# Substitutions in a minibinder against a Cdc6 C-terminal domain

A lysine stood out at the edge of the binding site on the target, a Cdc6 C-terminal domain-containing protein from Bilateria. It offered both a positive charge and a long nonpolar stem beside a leucine-rich helical surface. The structures and outcomes described here all came from computation and remain unverified by measurement.

Target sequence: MLSGAGGEDSFPLQQKLVVCSLLLLTQQSKIKEVTLGKLHETYSKVCRKQQMPAVGQSECLSLCQLLETRGIVGLKKSKEARLTKVSLKIAERDIEHAFKDKVLIGNILHAGI

Starting binder, 64 residues: SPLSEEEAREARRLFVEQMREAKENGASEDDLFTILIPYVLYFLEYGASRSALRVVEIYERFVQ

The predicted pose of the binder on its target:
Amino acid sequence: MLSGAGGEDSFPLQQKLVVCSLLLLTQQSKIKEVTLGKLHETYSKVCRKQQMPAVGQSECLSLCQLLETRGIVGLKKSKEARLTKVSLKIAERDIEHAFKDKVLIGNILHAGI
Amino acid sequence: SPLSEEEAREARRLFVEQMREAKENGASEDDLFTILIPYVLYFLEYGASRSALRVVEIYERFVQ
Repeated sequence: MLSGAGGEDSFPLQQKLVVCSLLLLTQQSKIKEVTLGKLHETYSKVCRKQQMPAVGQSECLSLCQLLETRGIVGLKKSKEARLTKVSLKIAERDIEHAFKDKVLIGNILHAGI
Repeated sequence: SPLSEEEAREARRLFVEQMREAKENGASEDDLFTILIPYVLYFLEYGASRSALRVVEIYERFVQ
């Protein structure tokens, strides 16, 4: 994959970094929604650990909006962009799928690995 | 292309091995987090969100 225009091919990677960060935050506790500000903070740490430049919060919101159009995240608007609520819908979809296939999930958890 | 069940299982096994070795060598919670990130990205890249959730869950047990 070659990019002559710069930057456009980084959206899939940046979107994955946002999803990774959201997954880490939502699995860390029982909180299902996080603010954009908190998400951007964790995303910035993830980028640093991967030796990648982090985009600013407004650009992070744009990434979340793209993820929303694909059904991966949910957004609840707020007066302040920093307080926009972000939730992970792909984890919810996977959880519902797993409940329909309880035997498979039980076998994985029983194995411990 | 999607990750096979066997490939996902092997990657999760390697993750646990790395976490155990790191913790035995005195790794901090932050060091363990650094190990976790590439596994989550790998599973997300190949559409294995169940495995991504699983390794985060395992990580939480290591850092309790």

The binder met this surface with its second and third helices. Each round altered the best design so far and was compared with it.

## Round 1. L53I/V56I

In the binder's third helix, L53 lay against target L23, and V56 against target L23, L24 and Q27. L53I/V56I was predicted to enhance the affinity of the complex and was carried forward.

The binder shifted, bringing I53 against target Q27 while I56 kept all three of the valine's partners. The larger side chain at 56 may have filled the leucine patch better, but neither substitution was tested alone.

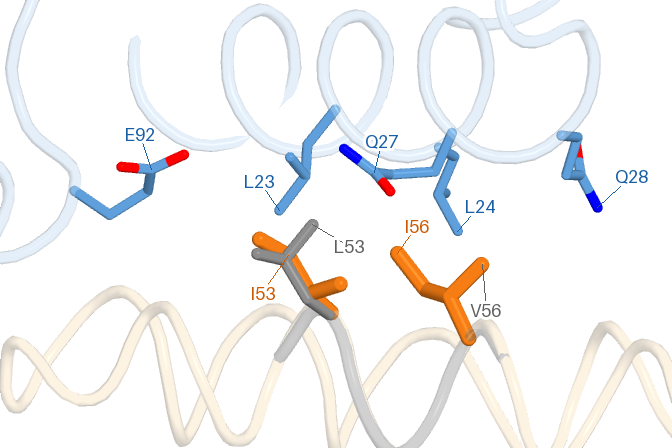
L53I/V56I near target L23, L24 and Q27, with old side chains in gray, new ones in orange and target residues in blue. Only one of the repeated predictions is pictured each time, with dashes for its possible hydrogen bonds; only those that persist from model to model count as bonds in the text.

## Round 2. A52R

Binder A52, also in the third helix, only grazed target L23. In the model, A52R seemed to diminish affinity, and it was dropped.

The variant had no reliable placement on the target. A long, charged side chain was probably hard to accommodate so close to the leucine.

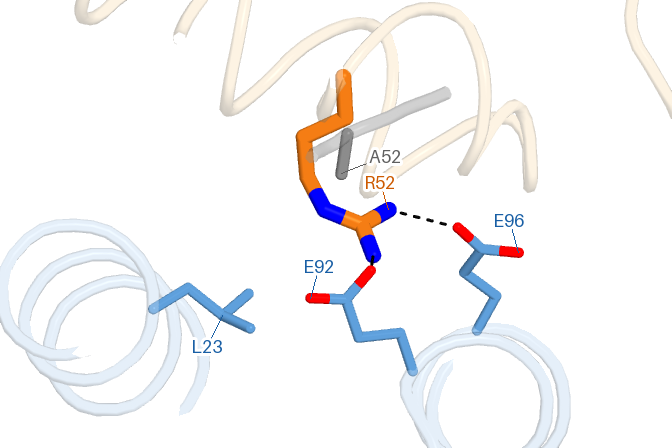
A52R with target L23, E92 and E96.

## Round 3. E45A

E45, in the binder's second helix, formed a salt bridge with target K16 and rested against target F99 and I105. E45A was predicted to hurt binding severely and was discarded.

No dependable complex emerged. Alanine lacks both the charge and the reach of glutamate, and either loss could have mattered.

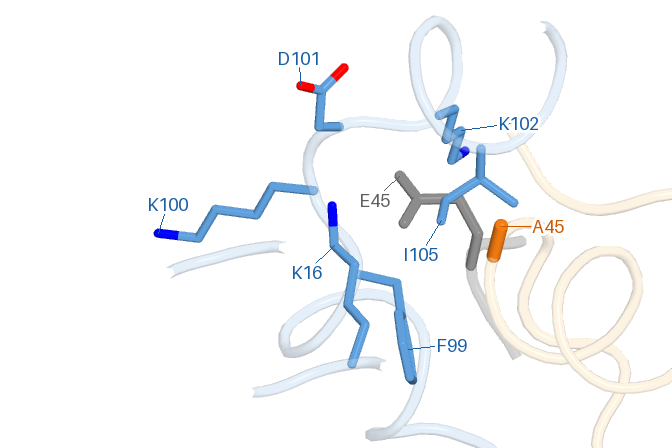
E45A with target K16, F99 and I105.

## Round 4. E60N

Binder E60, late in the third helix, made a salt bridge with target K30. Against the best design so far, the predicted binding of E60N was judged better, and the substitution was kept.

N60 gave up the salt bridge and only brushed target Q27, so the contacts did not explain the gain. A short, neutral amide may simply have suited this glutamine-lined edge.

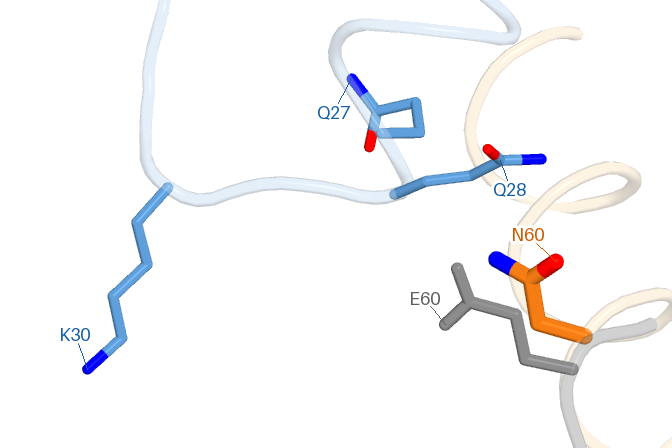
E60N with target Q27, Q28 and K30.

## Round 5. L36F

L36, in the binder's second helix, sat against target L24. The L36F variant was modelled as a much weaker binder and was set aside.

Its position on the target was uncertain. Since phenylalanine is also hydrophobic, the likely difficulty was fitting a broad, rigid ring into the leucine's space.

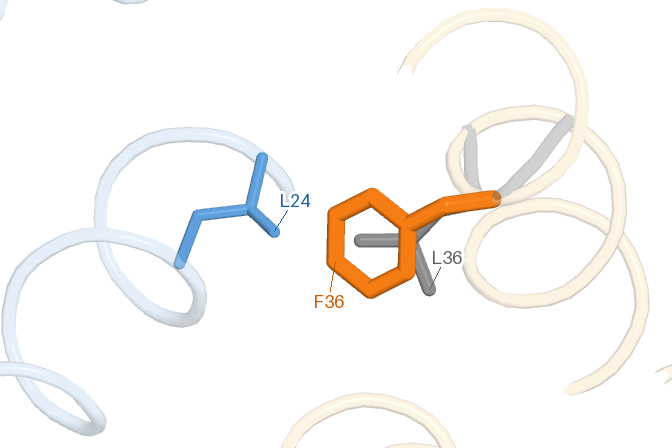
L36F with target L24.

## Round 6. F33R/I37D

One turn apart on the second helix, binder F33 covered target L24, K45, V46 and K49, and binder I37 met target V46, K49 and Q50. Relative to the best design so far, F33R/I37D was far weaker in predicted affinity and was not retained.

The model could not place it with confidence. Two charges had replaced the hydrophobic cover over target V46 and the lysine stems, a plausible cause, although their separate effects were unknown.

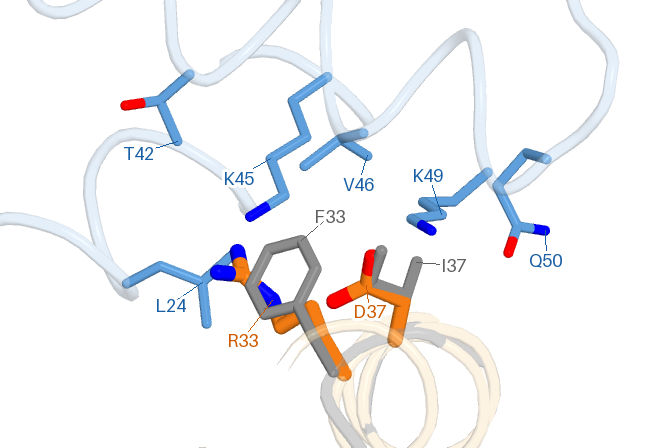
F33R/I37D with target L24, K45, V46, K49 and Q50.

## Round 7. D30M/I37V

In the binder's second helix, D30 formed salt bridges with target K45 and K49, while I37 contacted target V46, K49 and Q50. The computed effect of D30M/I37V was a large reduction in affinity, and the pair was rejected.

No well-defined binding mode remained. Methionine cannot pair with lysine charges, and valine offers one carbon less for packing. Either or both could have been responsible.

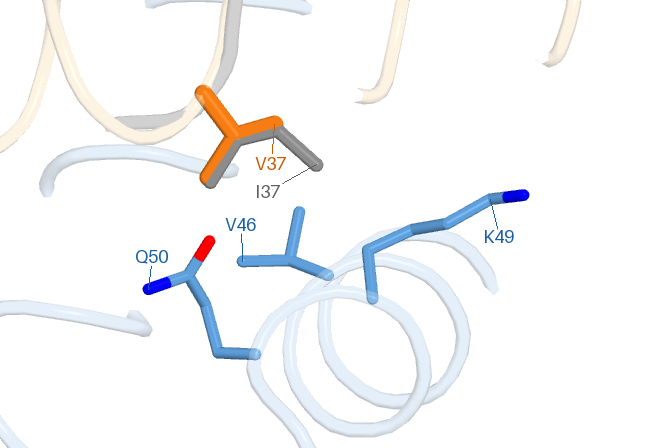
I37V, one of the two substitutions, with target V46, K49 and Q50.

## Round 8. E45W/R50I

Binder E45 was paired with target K16, while binder R50, in the third helix, lay near the like charge of target R93. E45W/R50I seemed to lower the predicted affinity and was not adopted.

W45 lay against target A5, L13 and K16, and I50 had no lasting target contact. The binder shifted, separating its F33 from target V46 and its I53 from target Q27. Any relief of repulsion apparently did not offset these losses and that of the salt bridge.

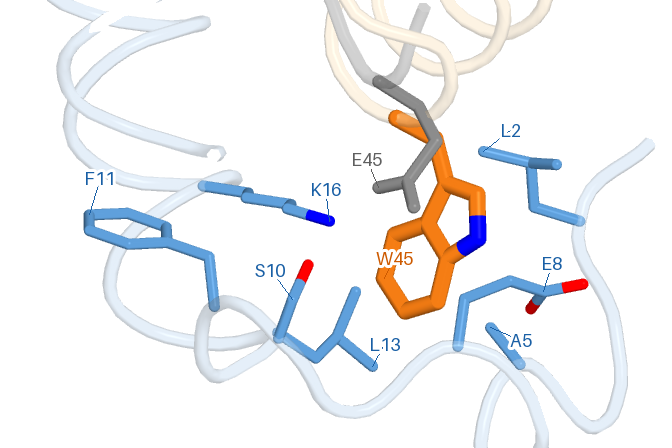
E45W, one of the two substitutions, with target A5, L13 and K16.

## Round 9. D30W/I53T

Binder D30 bridged target K45 and K49, and binder I53 leaned on target Q27 and E92. D30W/I53T appeared to harm binding greatly in the model and was abandoned.

The complex could not be reliably defined. As in round 7, the acid facing the lysines had been removed, but threonine also made position 53 smaller and more polar, so the cause was not isolated.

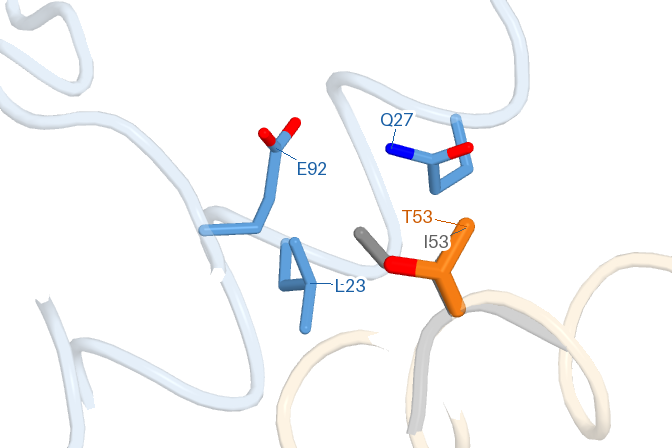
I53T, one of the two substitutions, with target L23, Q27 and E92.

## Round 10. L41V/S49Q

L41, in the binder's second helix, contacted target L17, C20 and Q50. Binder S49, in the third, lay against target E92 and hydrogen-bonded to its backbone. Predicted binding was judged far worse for L41V/S49Q, which was dropped.

The variant found no convincing position. Valine may have been too short to reach the leucine's partners, or glutamine too long to preserve the serine's hydrogen bond.

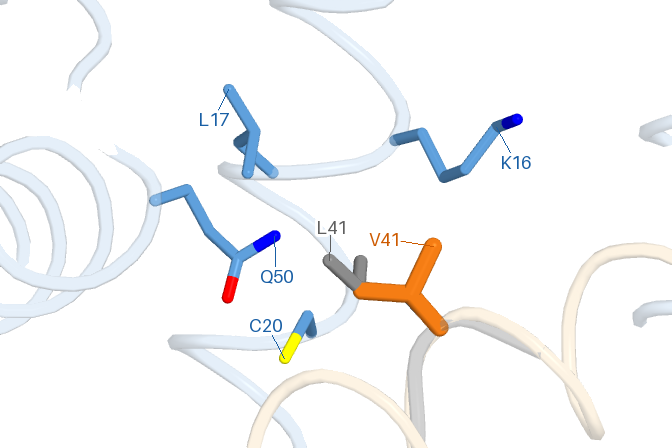
L41V, one of the two substitutions, with target K16, L17, C20 and Q50.

## Round 11. P2E

P2, in the binder's N-terminal loop, had no persistent contact with the target. The P2E variant was predicted to bind about as strongly as the best design so far, which stayed in place.

E2 rested against target K100 and formed a salt bridge with it. As the binder shifted, its S49 gained packing and a hydrogen bond with target E96, while its F33 lost target V46. These changes may have cancelled, and exposed salt bridges often contribute little.

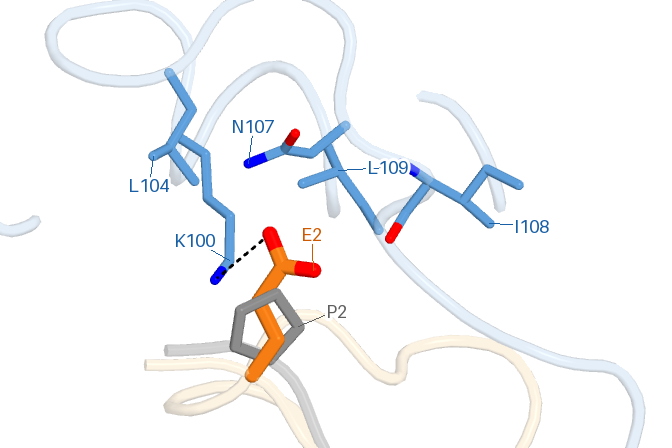
P2E with target K100, L104 and I108.

## Round 12. I37H

Binder I37 was nestled against target V46, K49 and Q50. Compared with the best design so far, I37H was much weaker in modelled affinity and was discarded.

No trustworthy arrangement was obtained. A flat, polar ring probably could not replace the branched hydrocarbon. This single substitution supported a need for isoleucine's shape and hydrophobicity, which rounds 6 and 7 had only suggested.

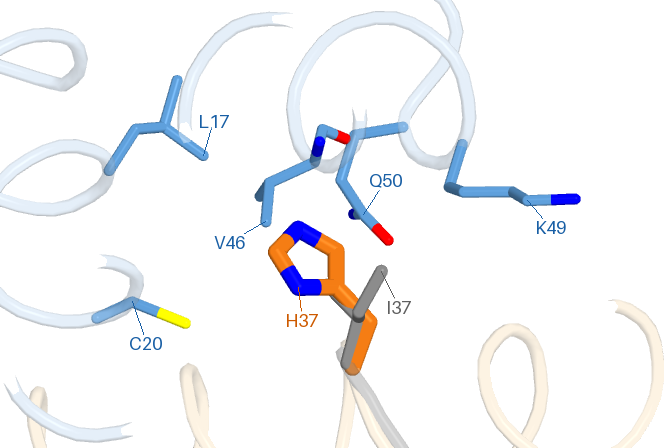
I37H with target V46, K49 and Q50.

## Round 13. S51Q

S51, in the binder's third helix, made no steady contact with the target. S51Q was computed to be an affinity-enhancing change and was carried forward.

Q51 did not engage the target consistently either. The binder shifted, however, so that its L44 met target K16 and V19 and its R50 met target E92, while its T34 stopped packing against target K49. The benefit was presumably indirect, perhaps because glutamine favors a helix more than serine does.

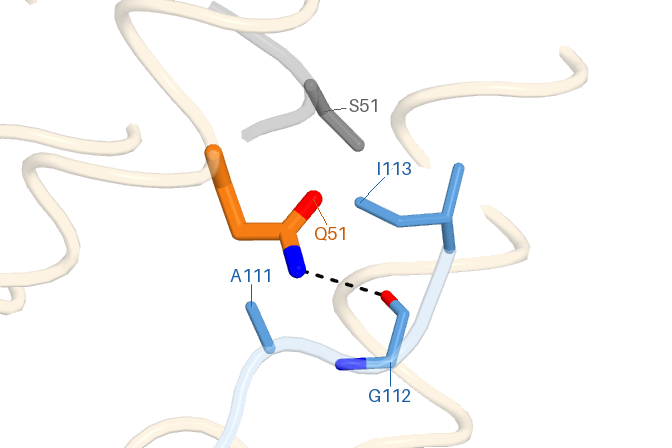
S51Q with target A111, G112 and I113.

## Round 14. F33D/I53T

Binder F33 lay across target L24, K45 and K49, and binder I53 touched target L23 and Q27. F33D/I53T seemed to cut predicted affinity sharply and was rejected.

The binder adopted a different orientation. D33 only skimmed target Q28, K45 and K49, and T53 retained target Q27 alone. Both positions had lost a leucine partner, suggesting that a complementary charge could not make up for lost hydrophobic contact.

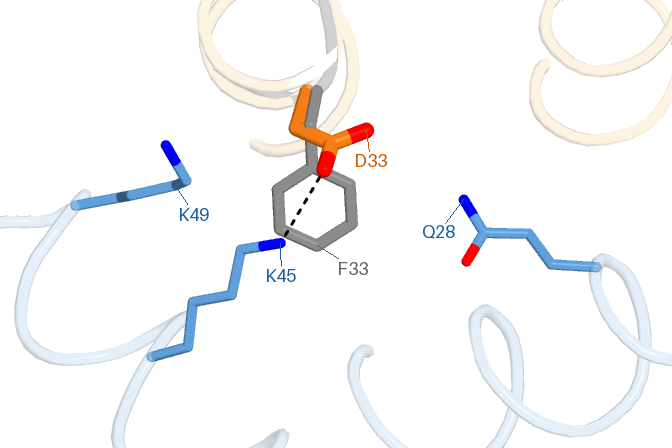
F33D, one of the two substitutions, with target Q28, K45 and K49.

## Round 15. T34E

T34, in the binder's second helix, was hydrogen-bonded to target K49. T34E was predicted to impair binding substantially and was not kept.

E34 lay against that lysine without forming a salt bridge. The binder moved, losing the contact of its L44 with target K16 and a salt bridge from its R50 to target E92. Glutamate may have been too long to pair with the lysine from this position.

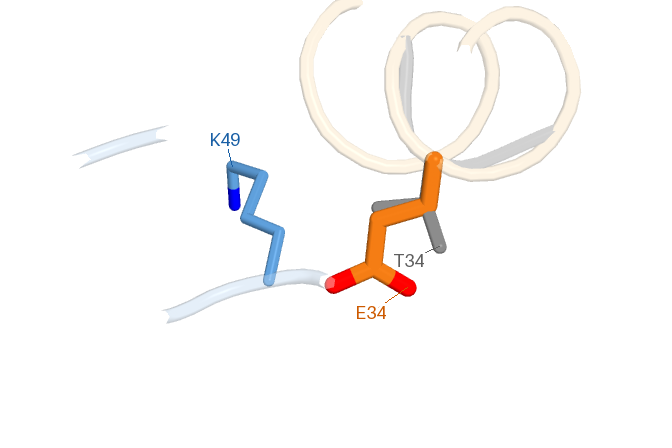
T34E with target K49.

## Round 16. N60E

Binder N60 now hydrogen-bonded to the backbone of target Q27 and rested against target Q28. The predicted binding of N60E, which reversed round 4, was judged worse, so asparagine stayed.

E60 made only faint contact with the two glutamines. In the shifted complex, binder S49 gained target I90 and D94 and binder R50 gained target H97, but R50 lost target E92 and binder L44 lost target K16. The preference for asparagine may have reflected its side-chain amide, which can donate a hydrogen bond to backbone as a carboxylate cannot.

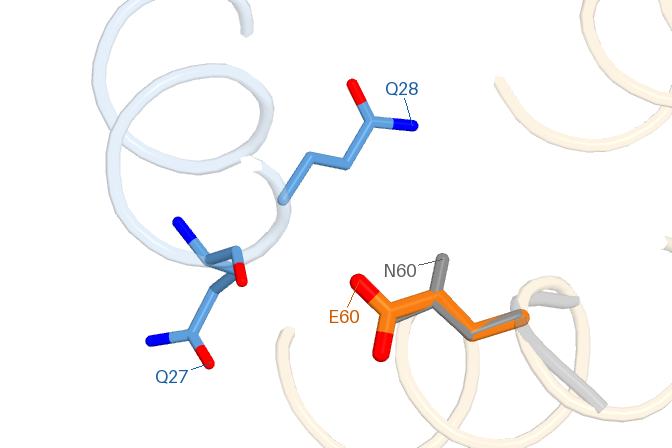
N60E with target Q27 and Q28.

## Round 17. F33L/T34D

Binder F33 contacted target L24, K45 and K49, and the adjacent T34 was hydrogen-bonded to target K49. The F33L/T34D variant was modelled as the stronger binder and was adopted.

L33 kept target L24 and K49, while D34 both lay against K49 and formed a salt bridge with it. With a shift of the binder, its D30 gained a backbone hydrogen bond to the same lysine. Aspartate's shorter reach may have suited this site better than glutamate's, although the leucine could also have accounted for the gain.

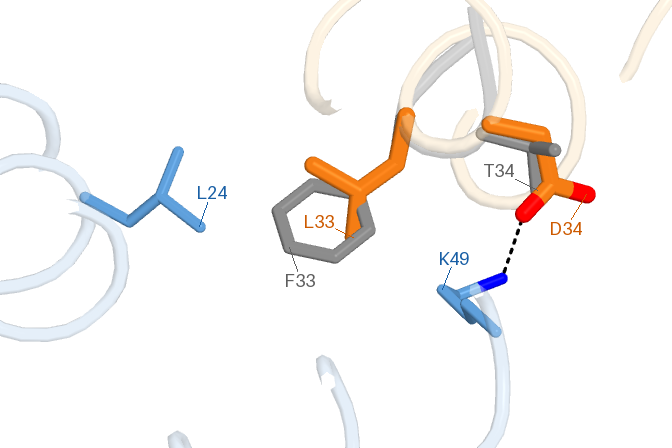
F33L/T34D with target L24 and K49.

## The resulting design

The best design overall carried F33L/T34D/S51Q/L53I/V56I/E60N. It was predicted to bind far better than the starting binder, and its interface was modelled with confidence.

Final sequence: SPLSEEEAREARRLFVEQMREAKENGASEDDLLDILIPYVLYFLEYGASRQAIRVIEIYNRFVQ

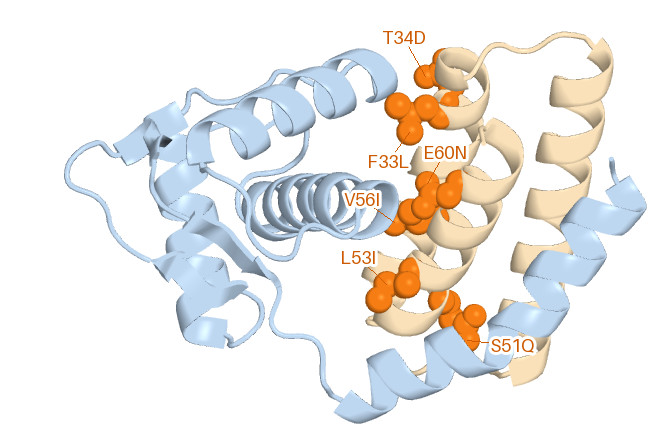
The final complex, with the target in pale blue, the binder in pale orange and side chains that differ from the start as orange spheres.

## What the predictions favored

The predictions favored an aliphatic center. Binder V40, L41 and L44 together covered target K16, L17, V19, C20 and L23, while binder I53 and I56 lay over target L23, L24 and Q27. Binder L33 and I37 extended this surface to target V46, K49 and Q50.

At the rim, they favored short polar side chains: aspartates at binder 30 and 34 to pair with target K49, and asparagine at 60 for the backbone of target Q27. Binder E45 was worth retaining, although it was not among the final contacts, and glutamine was preferred to serine at 51 without steadily touching the target.

The predictions disfavored phenylalanine at binder 36, histidine at 37, alanine at 45, arginine at 52 and glutamate at 34 or 60. Paired substitutions also argued, less directly, against removing the acid at 30, charging 33, or shortening 37, 41 or 53. Overall, this target appeared to want closely fitted hydrophobic side chains across its helices, with acids of the right length around K49.